The target is a DUF6933 domain-containing protein from Paenibacillaceae. Its binding site centres on a helix, flanked by loops and strands, and the binder is a nanobody.

Target sequence: MFVLKCTQKLLKDMKVPPSEIHITSPLSSWHVNMYKLRNRKLIIFVNDYSRLCLIISGIRSAQPAKLFETFRTELRSYMLAEEIEEHVVNTYLSSADEIWITKTDSRSVLGTMNEMMIYTEVSYNKSETNEERLRWLNRSIYSPIDYKEPIHVFKEALQQAYS

Starting nanobody: QVQLVESGGGLAQAGGSLRLSCAASGRTSSIYIMAWFRQPPGKEREFVAAGVTSSGKTYYADSVKGRFTISRDNAKNTVYLQMNSLKPEDTAVYYCAAYSLDYLDPNDIFNYWGQGTQVTVSS

A model of the two together, with the target as the first chain:
């Protein structure tokens, strides 16, 4: 199962109380926030283990069912774009058939997320695709993962789990 | 609470240099990012530079990249903005800002601001 650890701002926007605490692996746990960029609503997901980020735009409603569907679809598309083998993608995302919403619980993950939001704000370029932005963010280095790249940590974790 | 105090503003000639300082006091241990913004006369406040406390990573607006350098003295909880090759367009009130990890629900990127320091660059 996956756990989405949502900020109070996002929980209020979805009009959803957090569920009971659900424990899963850090690799299947994501911190999630919403913010505005140039008057557009964005939702950012950061993986608890690897700090891999996913940014989704253009969502009119943050209702849980639509958020889950969009998350799975966009994550699959990005993982394939990063040349992760399709059978690994399918195995990892098979656990995302069950998704729970809980509260945020890590200042370290939120710190990385906020740095990524600063980058997206100050480096905004209308000609940049979302995939190009994600590739840059996921190839930056961050202290909580020993100054490694999130995409590298994520791929290694998948290989260890599903090799 | 975090308090931020800027200093080092003043008058410079085009092509000259200035160094701004921002001293942080109060609950400084939770500061994750310190940044500089500026407000030119008759314009909206705009981003200049930011530094991430833990990693030392820096971010610059395109208009100052290569001319301005942000740095930090962790022992003094002070961030600096070295401004070289100054242009008349750099004339503004410069503000220090900080993002603290005290919030689990960040609505804004920066939640603490200083009073500002005037920088004037004559041609």

Residues are numbered sequentially along each chain, without antibody numbering conventions. The structures and effects described here are a model's predictions, plausible but never measured.

In CDR2, the binder's V52 rests against the target's E115. What does V52T do? It scores below the starting design. Threonine keeps that contact and binder L104 gains one with target S106, but binder S54 loses its backbone hydrogen bond to target Y147. Replacing a methyl with a hydroxyl may unsettle CDR2.

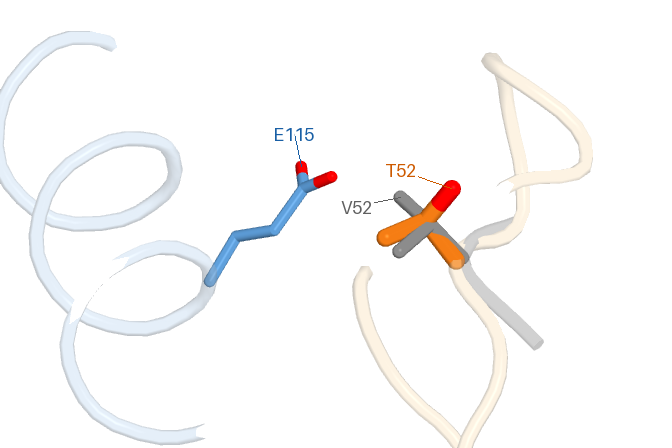
V52T beside target E115, with the old side chain gray, the new one orange and target residues blue. In every panel, a dashed line is a polar contact in that particular model; the discussion ignores those that don't recur across predictions.

L101, in CDR3, only grazes the target's R107 and G111. How does L101I compare? It is inferior by the score. Isoleucine packs against R107, yet binder S54 again loses its bond to target Y147. Branching nearer the backbone may shift the pose.

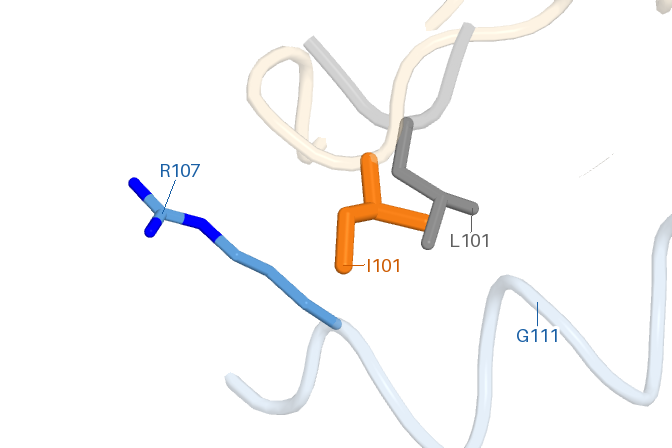
L101I with target R107 and G111.

What follows from Y59L, given that this CDR2 tyrosine hydrogen-bonds to target E115 and lies against E115 and Y119? The substitution is predicted to be deleterious, and the model cannot place the binder with confidence. Leucine lacks both the hydroxyl and the broad ring, and either loss could matter.

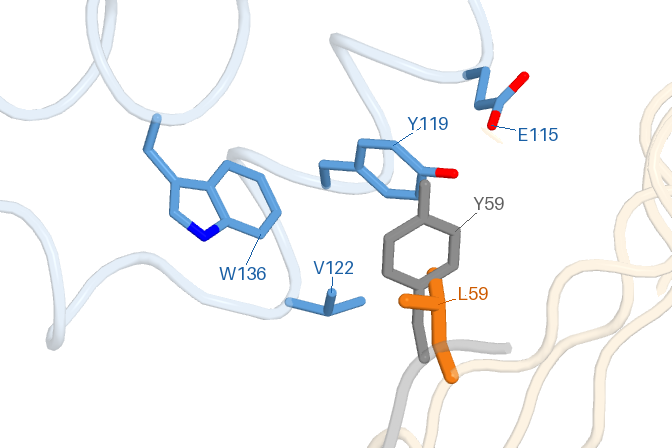
Y59L with target E115, Y119, V122 and W136.

L104 in CDR3 leans on the target's R107. Does L104M change anything? It scores about level with the starting design, which is kept. Methionine only brushes target L110, so the original contact seems dispensable, at least with another hydrophobic residue in place.

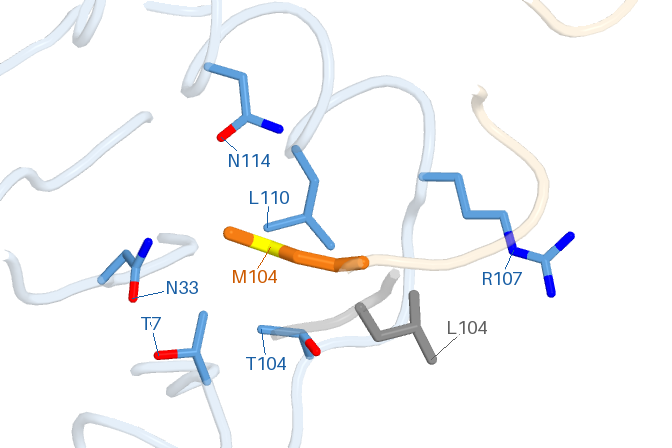
L104M with target T7, N33, T104, R107, L110 and N114.

S54 in CDR2 hydrogen-bonds to target S143 and, through its backbone, to Y147. How does S54Y fare? It is predicted to be harmful, leaving no reliable pose. A large ring probably cannot fit where serine sits close to the target's loop.

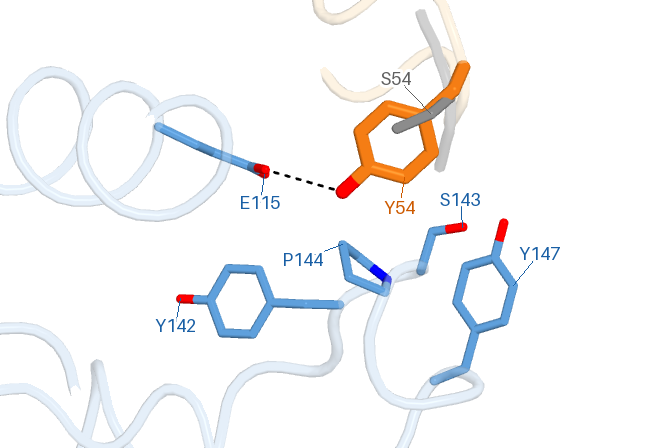
S54Y with target E115, Y142, S143, P144 and Y147.

The binder's N107, in CDR3, makes only glancing contact with target K9. What is the effect of N107D? It scores above the starting design and becomes the best design so far. Its backbone now hydrogen-bonds to K9, while binder A50, L104 and I109 gain contacts with target I118, D105 and Y35, respectively. A negative charge near the lysine may help seat the loop, although no salt bridge appears.

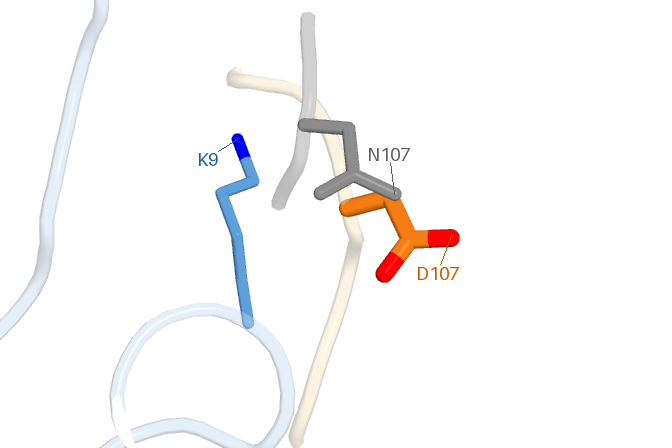
N107D with target K9.

K57 in CDR2 forms a salt bridge with target E115 and hydrogen bonds to S140 and the backbone of I141. What happens with K57R? It scores below the best design so far. Arginine keeps the E115 and I141 links but loses S140, suggesting that lysine's compact tip fits these partners better.

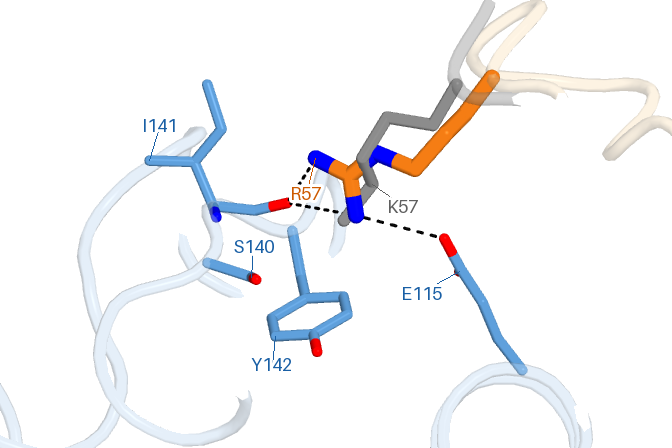
K57R with target E115, S140, I141 and Y142.

The binder's D105, in CDR3, touches target T7 and Q8 and hydrogen-bonds to the Q8 backbone. Does D105E matter? It is predicted to be neutral and is not kept. The longer acid finds no steady partner, and binder A50 loses contact with target I118. These contacts apparently contribute little.

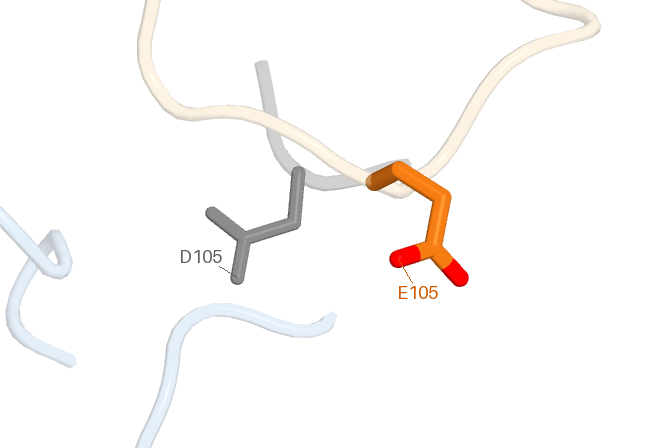
D105E, with the old binder laid onto the new pose and no target residue close enough to draw.

In CDR1, Y32 lies against target G111 and hydrogen-bonds to E115. Where does Y32K lead? It scores far below the best design so far, and no convincing pose emerges. Lysine could in principle pair with glutamate, but it probably cannot replace a flat ring over the surface that glycine leaves open.

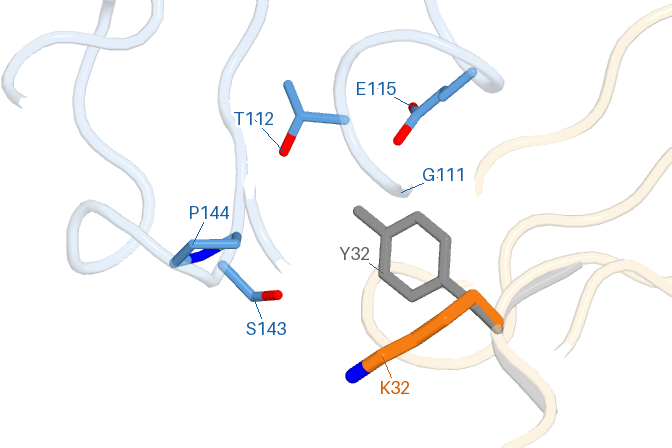
Y32K laid onto the earlier design's pose, with target G111, T112, E115, S143 and P144.

Y103, in CDR3, scarcely reaches the target's R107. What comes of Y103T? It is predicted to be strongly beneficial and joins N107D in the best design so far. Threonine itself only skims target R107 and L110, but binder P106 and D108 gain backbone hydrogen bonds to target N33 and N114. Binder L101 loses its backbone bond to target R107, and binder D105 and I109 lose packing on target T7 and N114. A small, polar, uncharged residue may let CDR3 settle into a better shape.

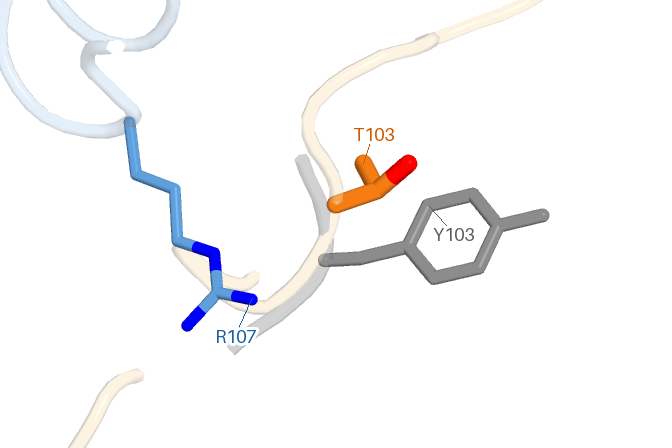
Y103T with target R107.

A50 in CDR2 sits against target I118. How does A50V score? It falls below the best design so far. Valine hardly meets I118; binder F47 loses that contact too, and binder K57 and Y59 lose hydrogen bonds to target S140 and E115. Binder V52, L104 and I109 gain contacts, but the extra bulk seems to nudge the helix out of position.

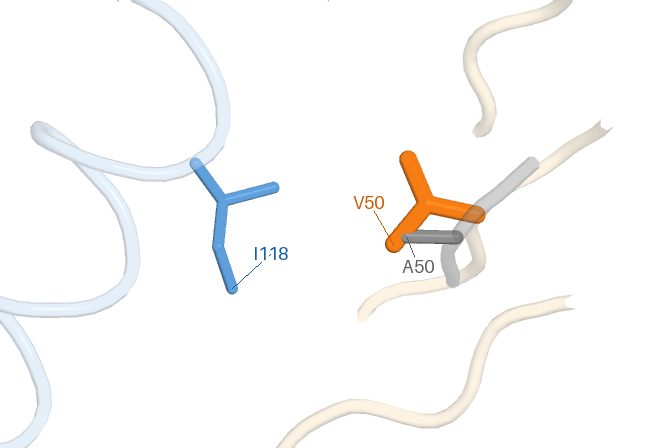
A50V with target I118.

I109 in CDR3 packs against target Y35, M117 and I118, with a backbone hydrogen bond to N114. What does I109L bring? It is predicted to be harmless but no improvement, so isoleucine stays. Leucine keeps those contacts and adds target L37 and E121, while binder A50 loses I118. This hydrophobic patch seems to accept either shape.

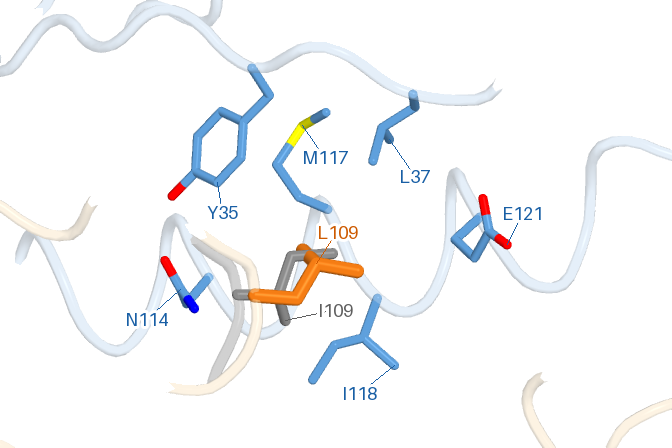
I109L with target Y35, L37, N114, M117, I118 and E121.

Back in CDR1, where Y32 covers target G111 and bonds to E115, how does Y32Q do? It is inferior by the score. Glutamine still touches G111 and hydrogen-bonds to its backbone, but the E115 bond is gone. Together with the lysine result, this suggests that tyrosine's ring and reach both count.

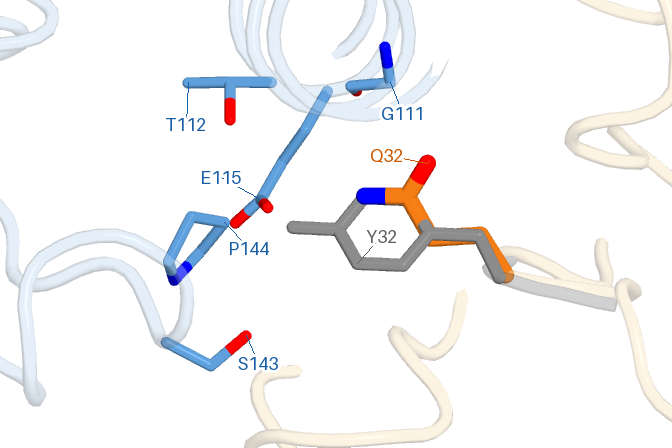
Y32Q with target G111, T112, E115, S143 and P144.

The binder's T103 lightly touches target R107 and L110. What is the result of T103D? It is predicted to be strongly deleterious. Aspartate makes no lasting contact despite the nearby arginine. Binder L101 regains its backbone bond to target R107, while binder A50, K57 and L104 lose contacts with target I118, S140 and T104. A charge here may disturb the loop's shape.

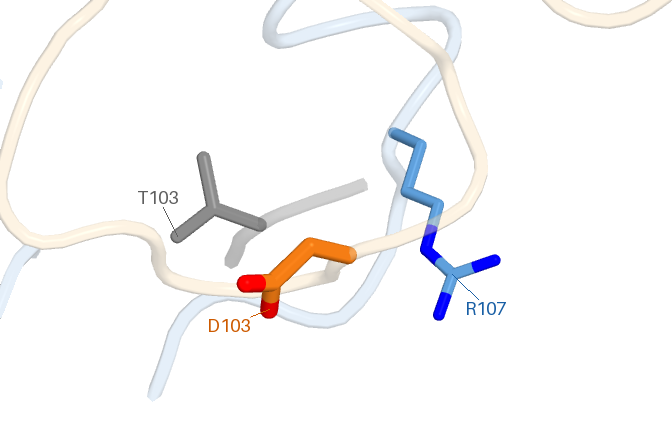
T103D with target R107.

F110, in CDR3, rests on target I118. Does F110Y make a difference? The two score about the same, and phenylalanine stays. Tyrosine only grazes I118, which binder I109 no longer packs against, while binder I33 gains contact with target N114. The added hydroxyl seems to redistribute packing without net benefit.

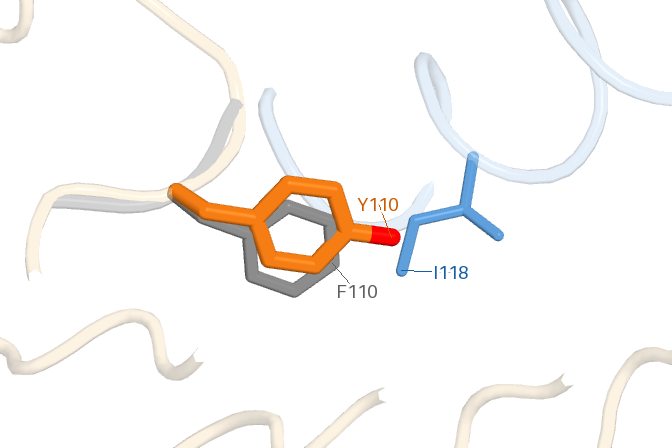
F110Y with target I118.

What does T103I do at the CDR3 threonine that skims target R107 and L110? It scores far below the best design so far. Isoleucine has no steady target contact, and binder L104 and P106 lose backbone hydrogen bonds to target T104 and N33. Gains include a bond from binder Y99 to target N114 and the return of binder L101's bond to target R107. Isoleucine branches like threonine, so branching alone is insufficient; small size and a hydroxyl probably matter.

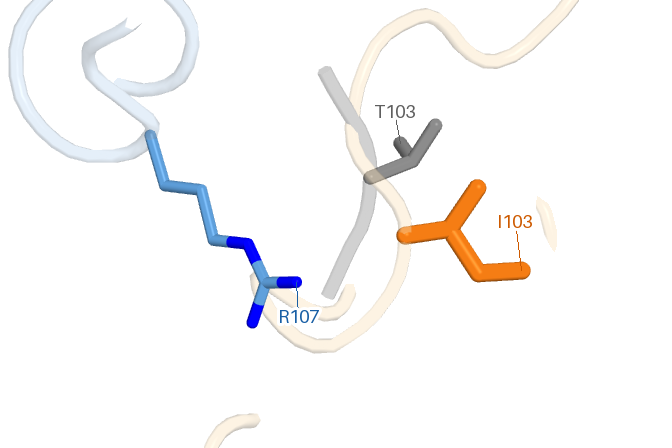
T103I with target R107.

D108 in CDR3 hydrogen-bonds to target N114 through its backbone. What about D108S? It is predicted to be neutral and is not carried forward. Serine preserves the bond, which plausibly depends little on the side chain.

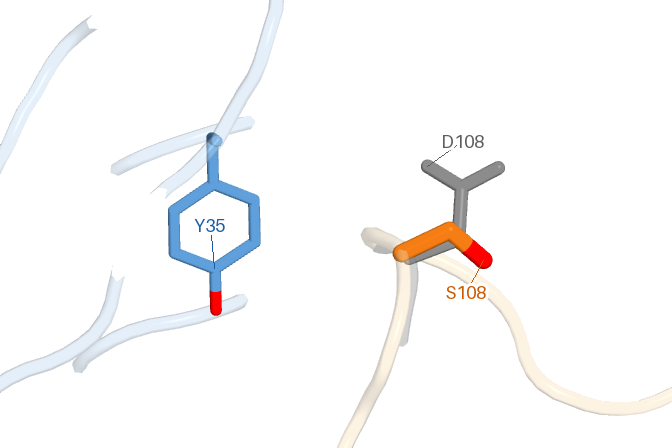
D108S with target Y35.

The best design overall carries Y103T and N107D. It scores far above the start and has a confidently predicted interface.

Final nanobody: QVQLVESGGGLAQAGGSLRLSCAASGRTSSIYIMAWFRQPPGKEREFVAAGVTSSGKTYYADSVKGRFTISRDNAKNTVYLQMNSLKPEDTAVYYCAAYSLDTLDPDDIFNYWGQGTQVTVSS

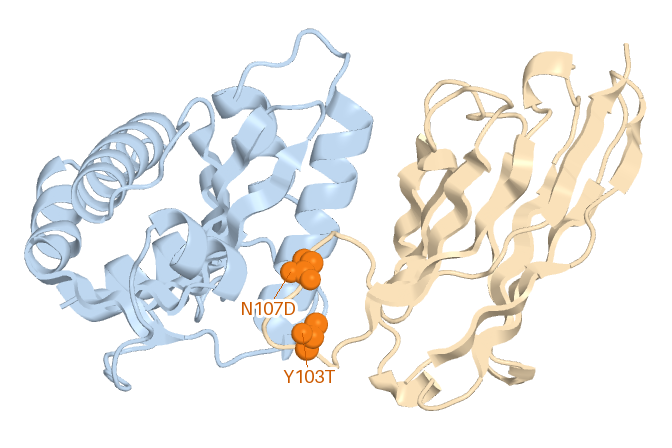
The final complex, with the target pale blue, the binder pale orange and side chains that differ from the start as orange spheres.

The predictions favor a binder that surrounds target E115 with Y32, K57 and Y59: tyrosines for packing and hydrogen bonding, and lysine for the salt bridge and links to the adjacent loop. They favor hydrophobic cover for target I118 from binder I33, F47, A50, I109 and F110, with alanine at 50, valine at 52 and a small serine at 54 nearby. In CDR3 they prefer leucine at 101, threonine at 103 and aspartate at 107, the last two apparently supporting backbone hydrogen bonds to the target. Binder positions 104, 105, 108, 109 and 110 tolerate the modest substitutions tried. The predictions argue against removing either tyrosine at E115, adding bulk at 50 or 54, or placing an acid or a larger hydrophobic residue at 103.